# Side-chain swaps in a minibinder for an HTH iclR-type domain-containing protein

The target was an HTH iclR-type domain-containing protein from unclassified Candidatus Rokubacteria, possibly a single domain of it.

Target sequence: MDDWWGEVEREVLACLEGRRAVPVSDVAKRLGVSESAAASLLALLAGEGKVRICAVERPTSAARRPE

Starting minibinder sequence: MLKRALRELLDSTIEALAHNGREADRVLERISNLRRAAEFESPEIRERTEELIREAEELVETLRNPFLRFFAKQIFGKVLFMTKRLLAQ

In silico complex, binder last:
């Protein structure tokens, strides 16, 4: 296979399956990675114009620093 | 044990790629963990794991040189698919 990055793009786009919006958690689950890693990969693809980021929100489990 | 080490490697390579080589040292840590996890696997799995490790080490070297970053995506793609094949067993 001579276009390994193209296969990565197709793998991620298959997770979207033509739906308008897919949670990052679903992509992470399908790829077998953390949500942070999935978000990073999706952001990379969005910079290439292959994916559009529709919405963001504060995480419900945001880390808090102890004082 | 092997599957967790594979997922951790994949996580670290994605983060290294997305951050232009920052955190590439974490990939080396995950490689070390993966080598240990593979010790108790069949010879076929150990051989495939070493092939994956070779590619992941190449990815780290490529990411550490910003002029070679264009090649990093192809190497990462190979790492992803080799990892997925090992995870699927």
């Amino acid at each position: 296979m001579d276009d390994w990055w193209g296969e990565v793009e197709r793998e991620v786009l298959a997770c979207l399956e033509g739906r308008r919006a897919v949670p990052v958690s679903d992509v992470a689950k399908r790829l077998g990675v953390s949500e942070s890693a999935a978000a990073s990969l999706l952001a990379l693809l969005a910079g290439e114009g292959k994916v559009r980021i529709c919405a963001v929100e504060r995480p419900t489990s945001a880390a808090r620093r102890p004082e | 044990m092997l599957k967790r080490a594979l997922r951790e490697l994949l996580d670290s390579t994605i983060e290294a790629l997305a951050h232009n080589g920052r955190e590439a040292d974490r990939v080396l840590e995950r490689i070390s963990n993966l080598r240990r996890a593979a010790e108790f696997e069949s010879p076929e799995i150990r051989e495939r794991t070493e092939e994956l490790i070779r590619e992941a080490e190449e990815l780290v070297e490529t990411l550490r040189n910003p002029f070679l970053r264009f090649f990093a995506k192809q190497i990462f793609g190979k790492v992803l698919f080799m990892t997925k094949r090992l995870l699927a067993q």

All structures and binding effects described here were computed, and none was measured.

## Mutant 1: Gln74→Val

Swapping Gln74 for valine in the binder's fourth helix reduced predicted binding. The glutamine had rested against target Asp3 and hydrogen-bonded to the backbone of target Trp4 and Trp5, whereas valine only grazed Trp4. A short hydrocarbon side chain cannot make those bonds, which probably explained the loss. Gln74 was kept.

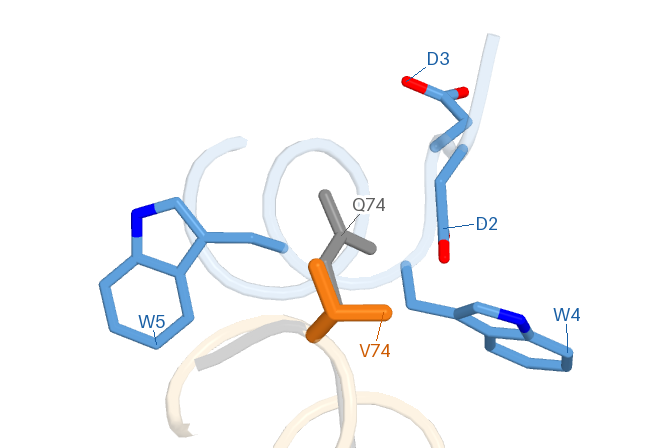
Gln74→Val beside target Asp2, Asp3, Trp4 and Trp5, with the old side chain in gray, the new one in orange and target residues in blue. Only one of the repeated predictions is pictured each time, with dashes for its possible hydrogen bonds; the text follows the consensus of the predictions, so the two can differ.

## Mutant 2: Lys84→Arg

Predicted binding was essentially unchanged with arginine at position 84 of helix 4. Lysine had both lain against target Glu11 and formed a salt bridge with it. Arginine, also positively charged, preserved the bridge without the packing. The parent sequence retained lysine.

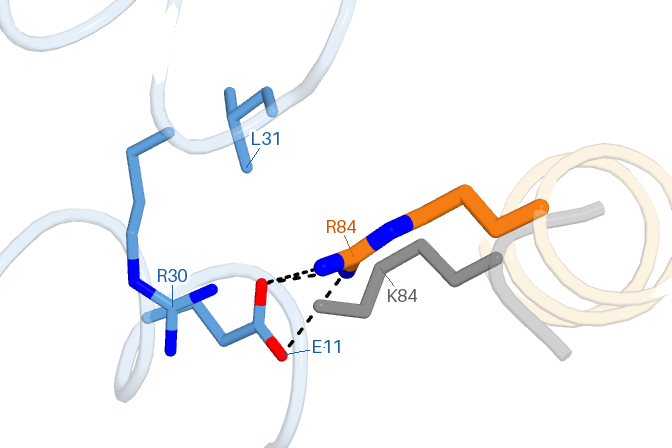
Lys84→Arg with target Glu11, Arg30 and Leu31.

## Mutant 3: Leu17→Trp

Tryptophan in place of Leu17, in helix 1, ranked far worse. Leucine had nestled against target Trp5 and Leu44, but the mutant could not be placed reliably on the target. The large indole ring was probably too much for this hydrophobic spot, and the swap was dropped.

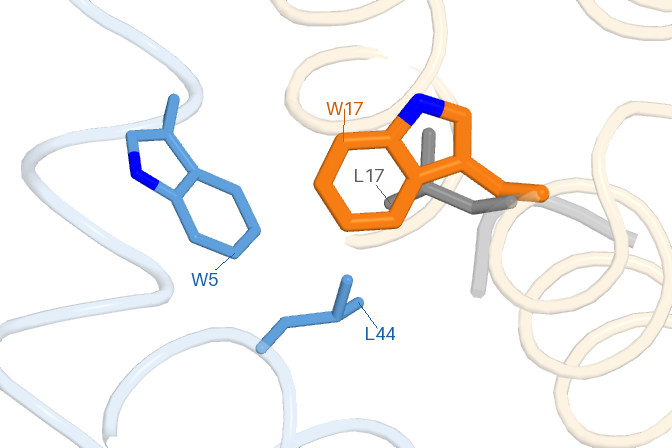
Leu17→Trp with target Trp5 and Leu44.

## Mutant 4: Leu10→Val

Shortening Leu10 to valine in helix 1 left the ranking about where it was. Leucine's packing against target Val33 dwindled to a faint touch. Elsewhere, binder Glu15 lost its hydrogen bond to the backbone of target Ala37, and binder Phe81 lost its packing with target Glu7 and Val8. The contacts did not explain why this cost so little. Leu10 stayed.

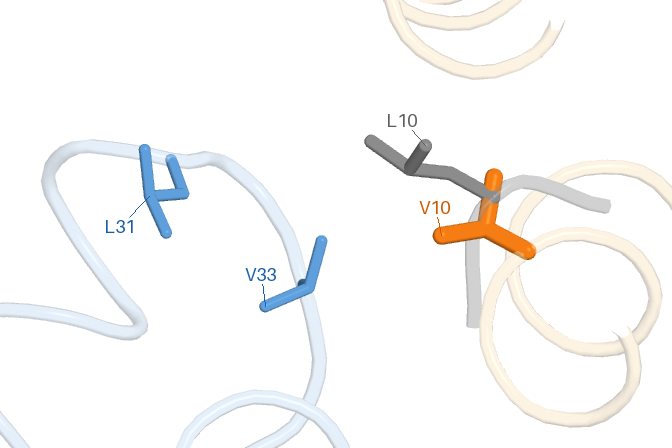
Leu10→Val with target Leu31 and Val33.

## Mutant 5: Gly77→Trp

Tryptophan at position 77 in helix 4 brought a large predicted loss. Glycine had just brushed target Trp4 and Val8, and its replacement left no dependable model of the complex. The sparse contact may have marked a close approach of the helix to the target, with little room for a side chain. Glycine was retained.

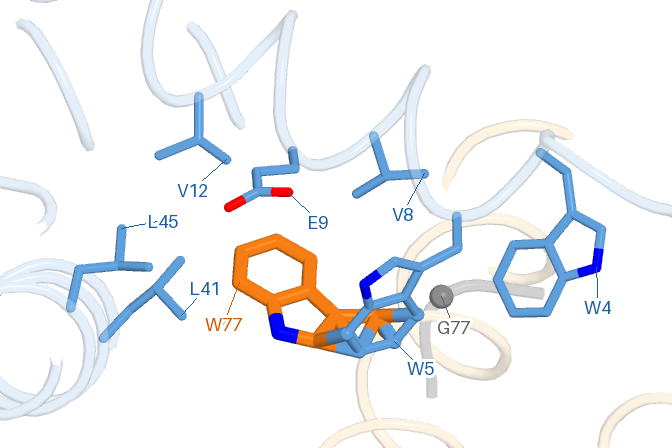
Gly77→Trp amid target residues including Trp4, Trp5, Val8 and Leu41.

## Mutant 6: Asp11→Leu

Predicted affinity decreased sharply when leucine replaced Asp11 in helix 1. Aspartate had lain against Ser34 in a target loop, hydrogen-bonding to both its side chain and its backbone. With leucine, the binding arrangement became uncertain. Although similar in size, leucine has no polar group to offer this loop, a likely cause of the loss. It was not adopted.

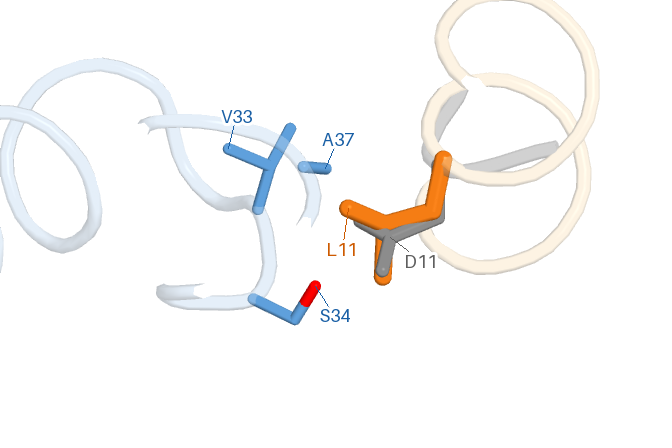
Asp11→Leu laid onto the parent's pose, with target Val33, Ser34 and Ala37.

## Mutant 7: Asp11→Ser

Serine at the same position improved predicted binding. It kept the hydrogen bond to the backbone of target Ser34 while giving up aspartate's other contacts with that residue, and binder Arg7 came to rest against target Gly32. A smaller polar residue may have let helix 1 settle more comfortably along the loop. This mutant became the parent sequence.

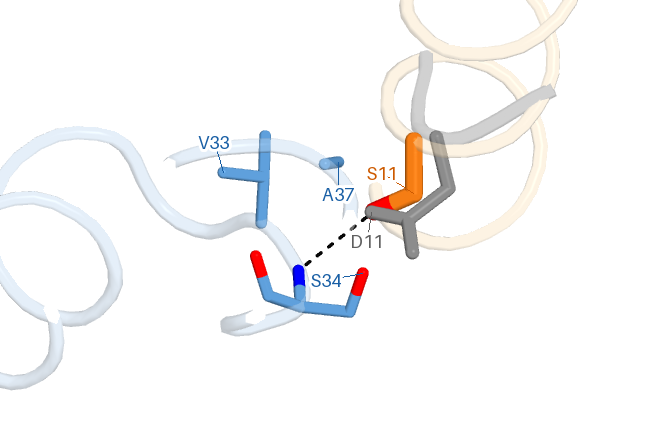
Asp11→Ser with target Val33, Ser34 and Ala37.

## Mutant 8: Ser11→Phe

Phenylalanine at position 11 was far inferior to the new parent by the score. Serine had hydrogen-bonded to the backbone of target Ser34, while the mutant had no convincing bound arrangement. Like leucine, phenylalanine put nonpolar bulk where a small polar group seemed to be needed. Ser11 was kept.

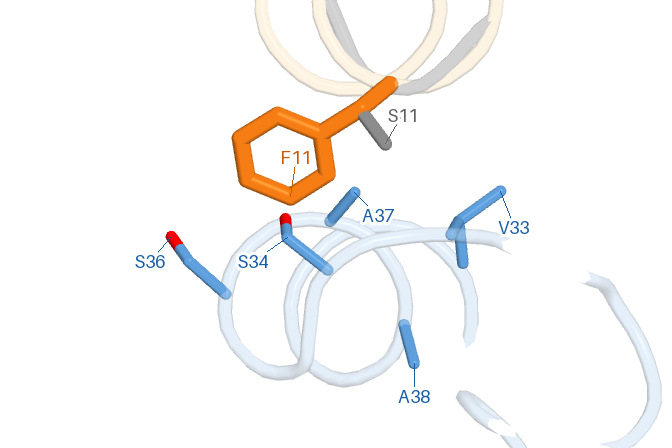
Ser11→Phe laid onto the parent's pose, with target residues including Val33, Ser34 and Ala37.

## Mutant 9: Ser11→Pro

With proline at position 11, predicted binding was greatly reduced. The complex could no longer be modelled with confidence. Proline is compact, but it lacks the hydroxyl with which serine could bond to the backbone of target Ser34, and it may also have distorted helix 1. The parent sequence stood.

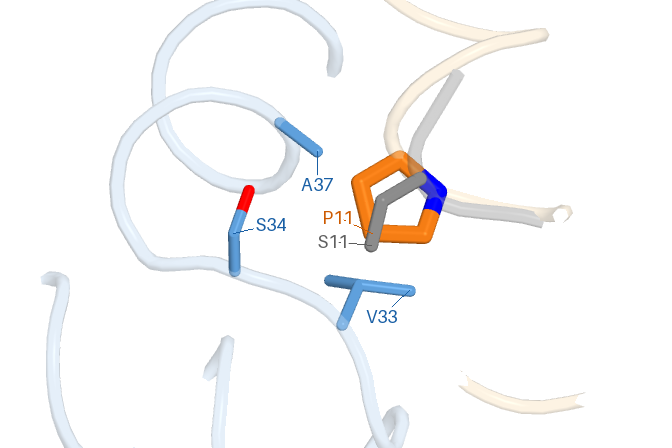
Ser11→Pro laid onto the parent's pose, with target Val33, Ser34 and Ala37.

## Mutant 10: Lys84→Arg

Repeated on the Ser11 parent, the arginine swap ranked far worse. As before, the salt bridge to target Glu11 survived and the packing against it did not. Binder Gln74 gained a hydrogen bond to target Asp3, while binder Ala18 lost contact with target Leu44. These modest shifts did not account for so large a drop, but the result showed that a swap neutral in one background need not be neutral in another. Lys84 remained.

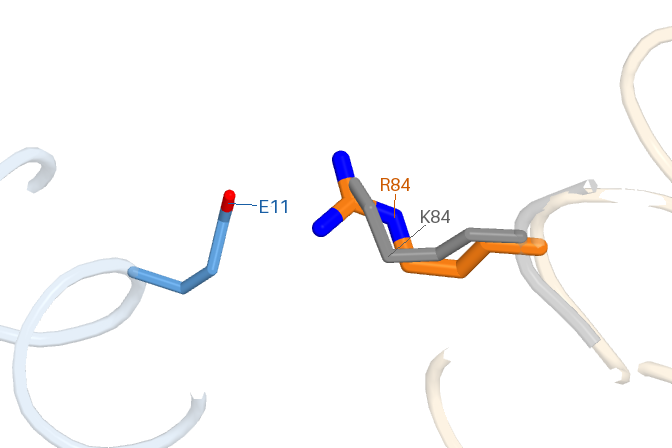
Lys84→Arg with target Glu11.

## Mutant 11: Ala18→Leu

Enlarging Ala18 to leucine in helix 1 caused a steep predicted loss. Alanine's methyl group had sat against target Ser40 and Leu44, whereas the mutant found no reliable position on the target. The helices probably met too closely here to admit a longer, branched side chain. The swap was discarded.

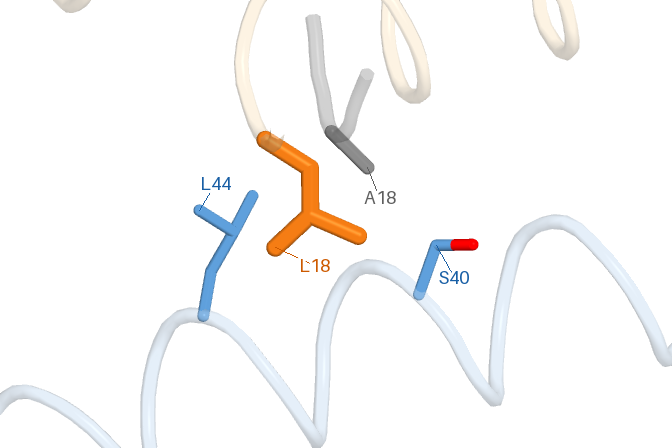
Ala18→Leu with target Ser40 and Leu44.

## Mutant 12: Gly77→Arg

The arginine mutant at position 77 ranked far below the parent sequence. Glycine's light contact with target Trp4 and Val8 gave way to an unresolved binding mode. Arginine is much more flexible than tryptophan yet fared similarly, which suggested a shortage of space. Gly77 stayed.

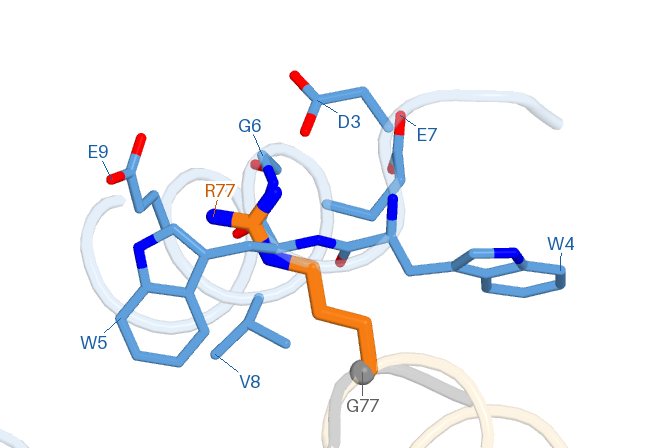
Gly77→Arg laid onto the parent's pose, with target residues Asp3 through Glu9.

## Mutant 13: Phe76→Tyr

Predicted affinity decreased markedly with tyrosine at position 76 in helix 4. Phenylalanine had pressed against target Trp5 and Val8, but no trustworthy complex emerged for the mutant. The only addition was a hydroxyl, which may have been crowded or left without a hydrogen-bond partner in these nonpolar surroundings. Phenylalanine was retained.

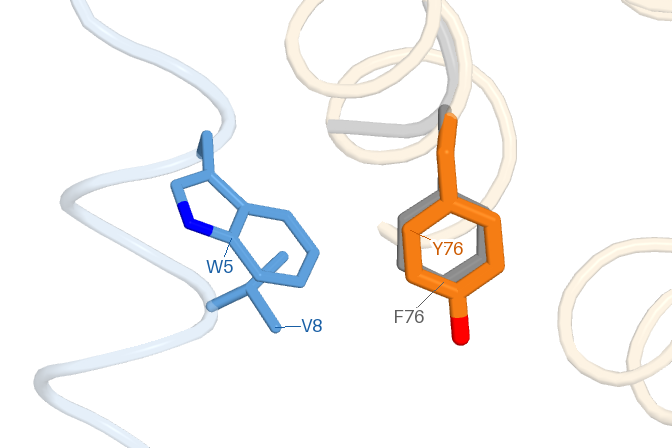
Phe76→Tyr with target Trp5 and Val8.

## Mutant 14: Gln74→His

Histidine at position 74 was inferior by the score. It leaned on target Trp4 but did not reproduce glutamine's hydrogen bonds to the backbone of target Trp4 and Trp5. Taken with the valine mutant, this suggested that the reach and geometry of the amide mattered, and that polarity alone was insufficient. Gln74 was kept.

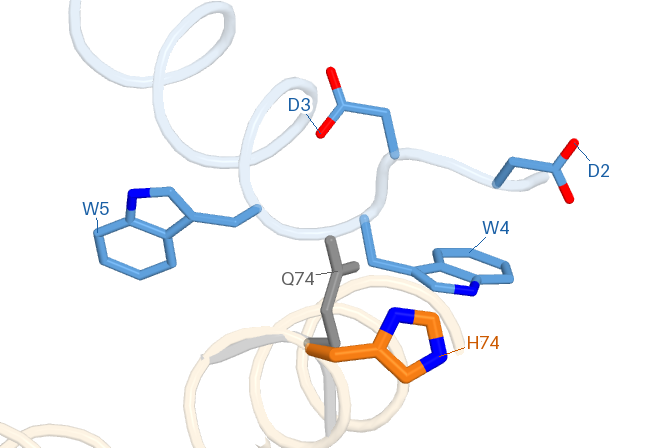
Gln74→His with target Asp2, Asp3, Trp4 and Trp5.

## Mutant 15: Gly77→Phe

Putting phenylalanine at position 77 severely reduced predicted binding. Where glycine had skimmed target Trp4 and Val8, the ring left the binder without a credible placement. Even a side chain chemically suited to those hydrophobic neighbors apparently could not fit, in keeping with tryptophan and arginine. The parent sequence was unchanged.

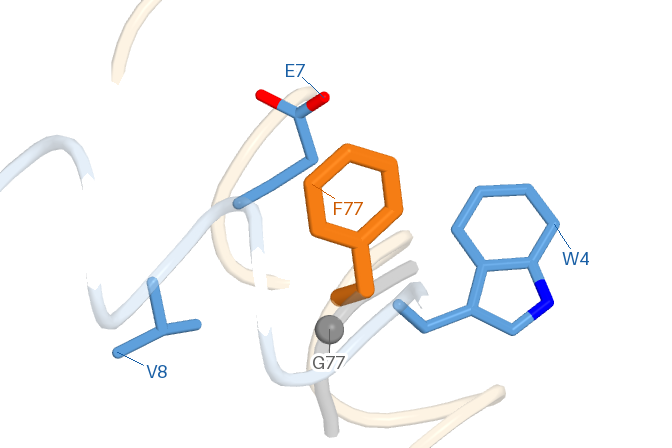
Gly77→Phe with target Trp4, Glu7 and Val8.

## Mutant 16: Arg7→Asp

Reversing the charge at position 7 in helix 1 gave a large predicted loss. Arginine had rested on target Gly32, while aspartate made no lasting contact. Binder Ser11 lost its hydrogen bond to the backbone of target Ser34, binder Ile14 its packing with target Val33, and binder Glu15 its hydrogen bond to target Ser36.

New contacts formed between binder Ile14 and target Ser40, and between binder Gln74 and target Asp3, but evidently did not compensate. The long arginine may have helped hold helix 1 against the target loop, so that removing it affected the neighbors too. Arg7 remained.

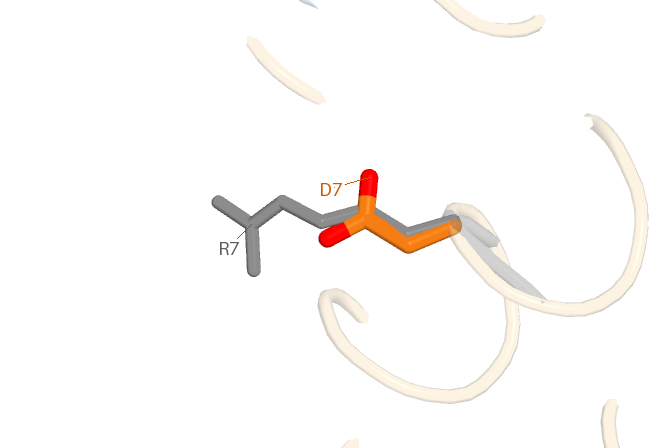
Arg7→Asp with the old binder laid onto the new pose and no target residue near enough to draw.

## Mutant 17: Leu80→Phe

Phenylalanine at position 80 in helix 4 increased predicted affinity. Leucine had packed against target Val8, and the ring extended that contact to target Glu11. Binder Lys84 gave up its packing and salt bridge with Glu11 and instead hydrogen-bonded to the backbone of target Leu31. Binder Gln74 lost its bond to the backbone of target Trp5.

Broader coverage of the target helix, perhaps helped by the lysine's new bond, seemed to outweigh those losses. Phe80 joined Ser11 in the parent sequence.

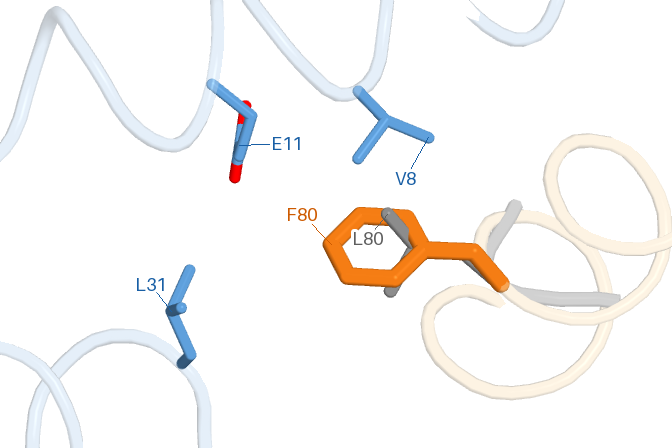
Leu80→Phe with target Val8, Glu11 and Leu31.

## Mutant 18: Phe67→Lys

Lysine in place of Phe67, in a binder loop, made no appreciable difference to predicted binding. Neither side chain held a steady contact with the target, which probably explained the tolerance of such different chemistry. Binder Gln74 picked up a hydrogen bond to the backbone of target Asp2, without evident benefit. The swap was not carried forward.

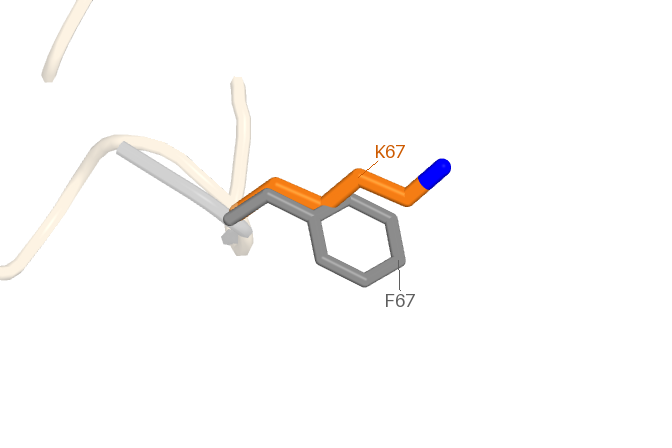
Phe67→Lys, with no target residue close enough to show.

## Mutant 19: Thr49→Ser

The serine mutant at position 49 in helix 3 ranked about level with the parent sequence. Neither threonine nor serine engaged the target persistently, so removing a methyl group here presumably left the interface undisturbed. Thr49 was kept.

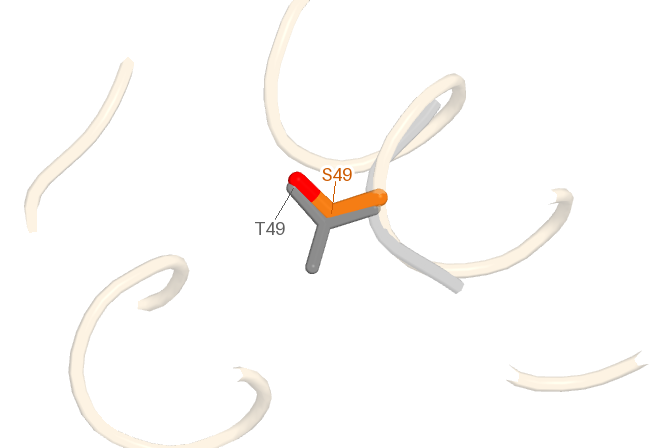
Thr49→Ser, with no target residue within drawing range.

## The final sequence

The best design carried Asp11→Ser/Leu80→Phe. It ranked far better than the starting minibinder, and its interface was predicted with confidence.

Final sequence: MLKRALRELLSSTIEALAHNGREADRVLERISNLRRAAEFESPEIRERTEELIREAEELVETLRNPFLRFFAKQIFGKVFFMTKRLLAQ

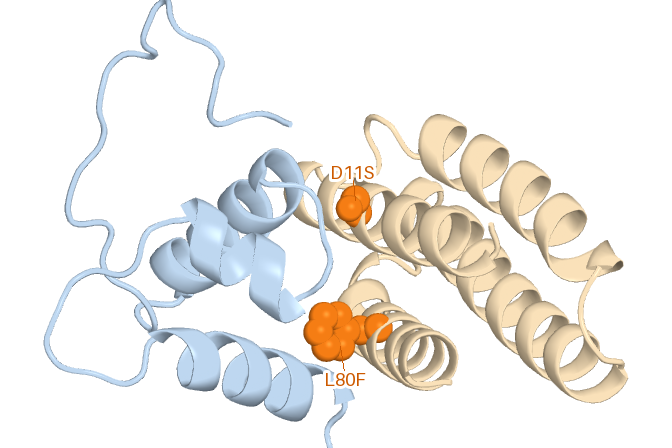
The final complex, with the target in pale blue, the binder in pale orange and the side chains of Asp11→Ser/Leu80→Phe as orange spheres.

## What the predictions favor for this target

The modelled interface was carried by binder helices 1 and 4. On helix 1, the predictions favored a small hydrogen-bonding residue at position 11, serine over aspartate, facing the backbone of target Ser34. They also favored arginine at 7 against target Gly32, leucine at 17 against target Trp5 and Leu44, and a small alanine at 18 against target Ser40. Position 10 accepted either leucine or valine beside target Val33.

On helix 4, they favored glutamine at 74 for bonding to target Asp3 and the Trp4 backbone, and glycine at 77. Phenylalanine was preferred at 76, against target Trp5 and Val8, and at 80, against target Val8 and Glu11. Lysine was the safer choice at 84, although its salt bridge appeared dispensable once Phe80 was present.

Other binder contacts were never tested by a swap. Ile14 lay against target Val33, Ala37 and Leu41, and Glu15 hydrogen-bonded to target Ser36, Ser40 and the Ala37 backbone. Lys73 packed against target Trp5 and paired with target Glu48, while Lys78 and Phe81 flanked target Trp4.

The predictions argued against extra bulk at binder positions 17, 18 and 77, nonpolar residues or proline at 11, aspartate at 7, valine or histidine at 74, and a hydroxyl on the ring at 76. Added size paid off only at position 80, where a larger ring could reach more of the target's surface.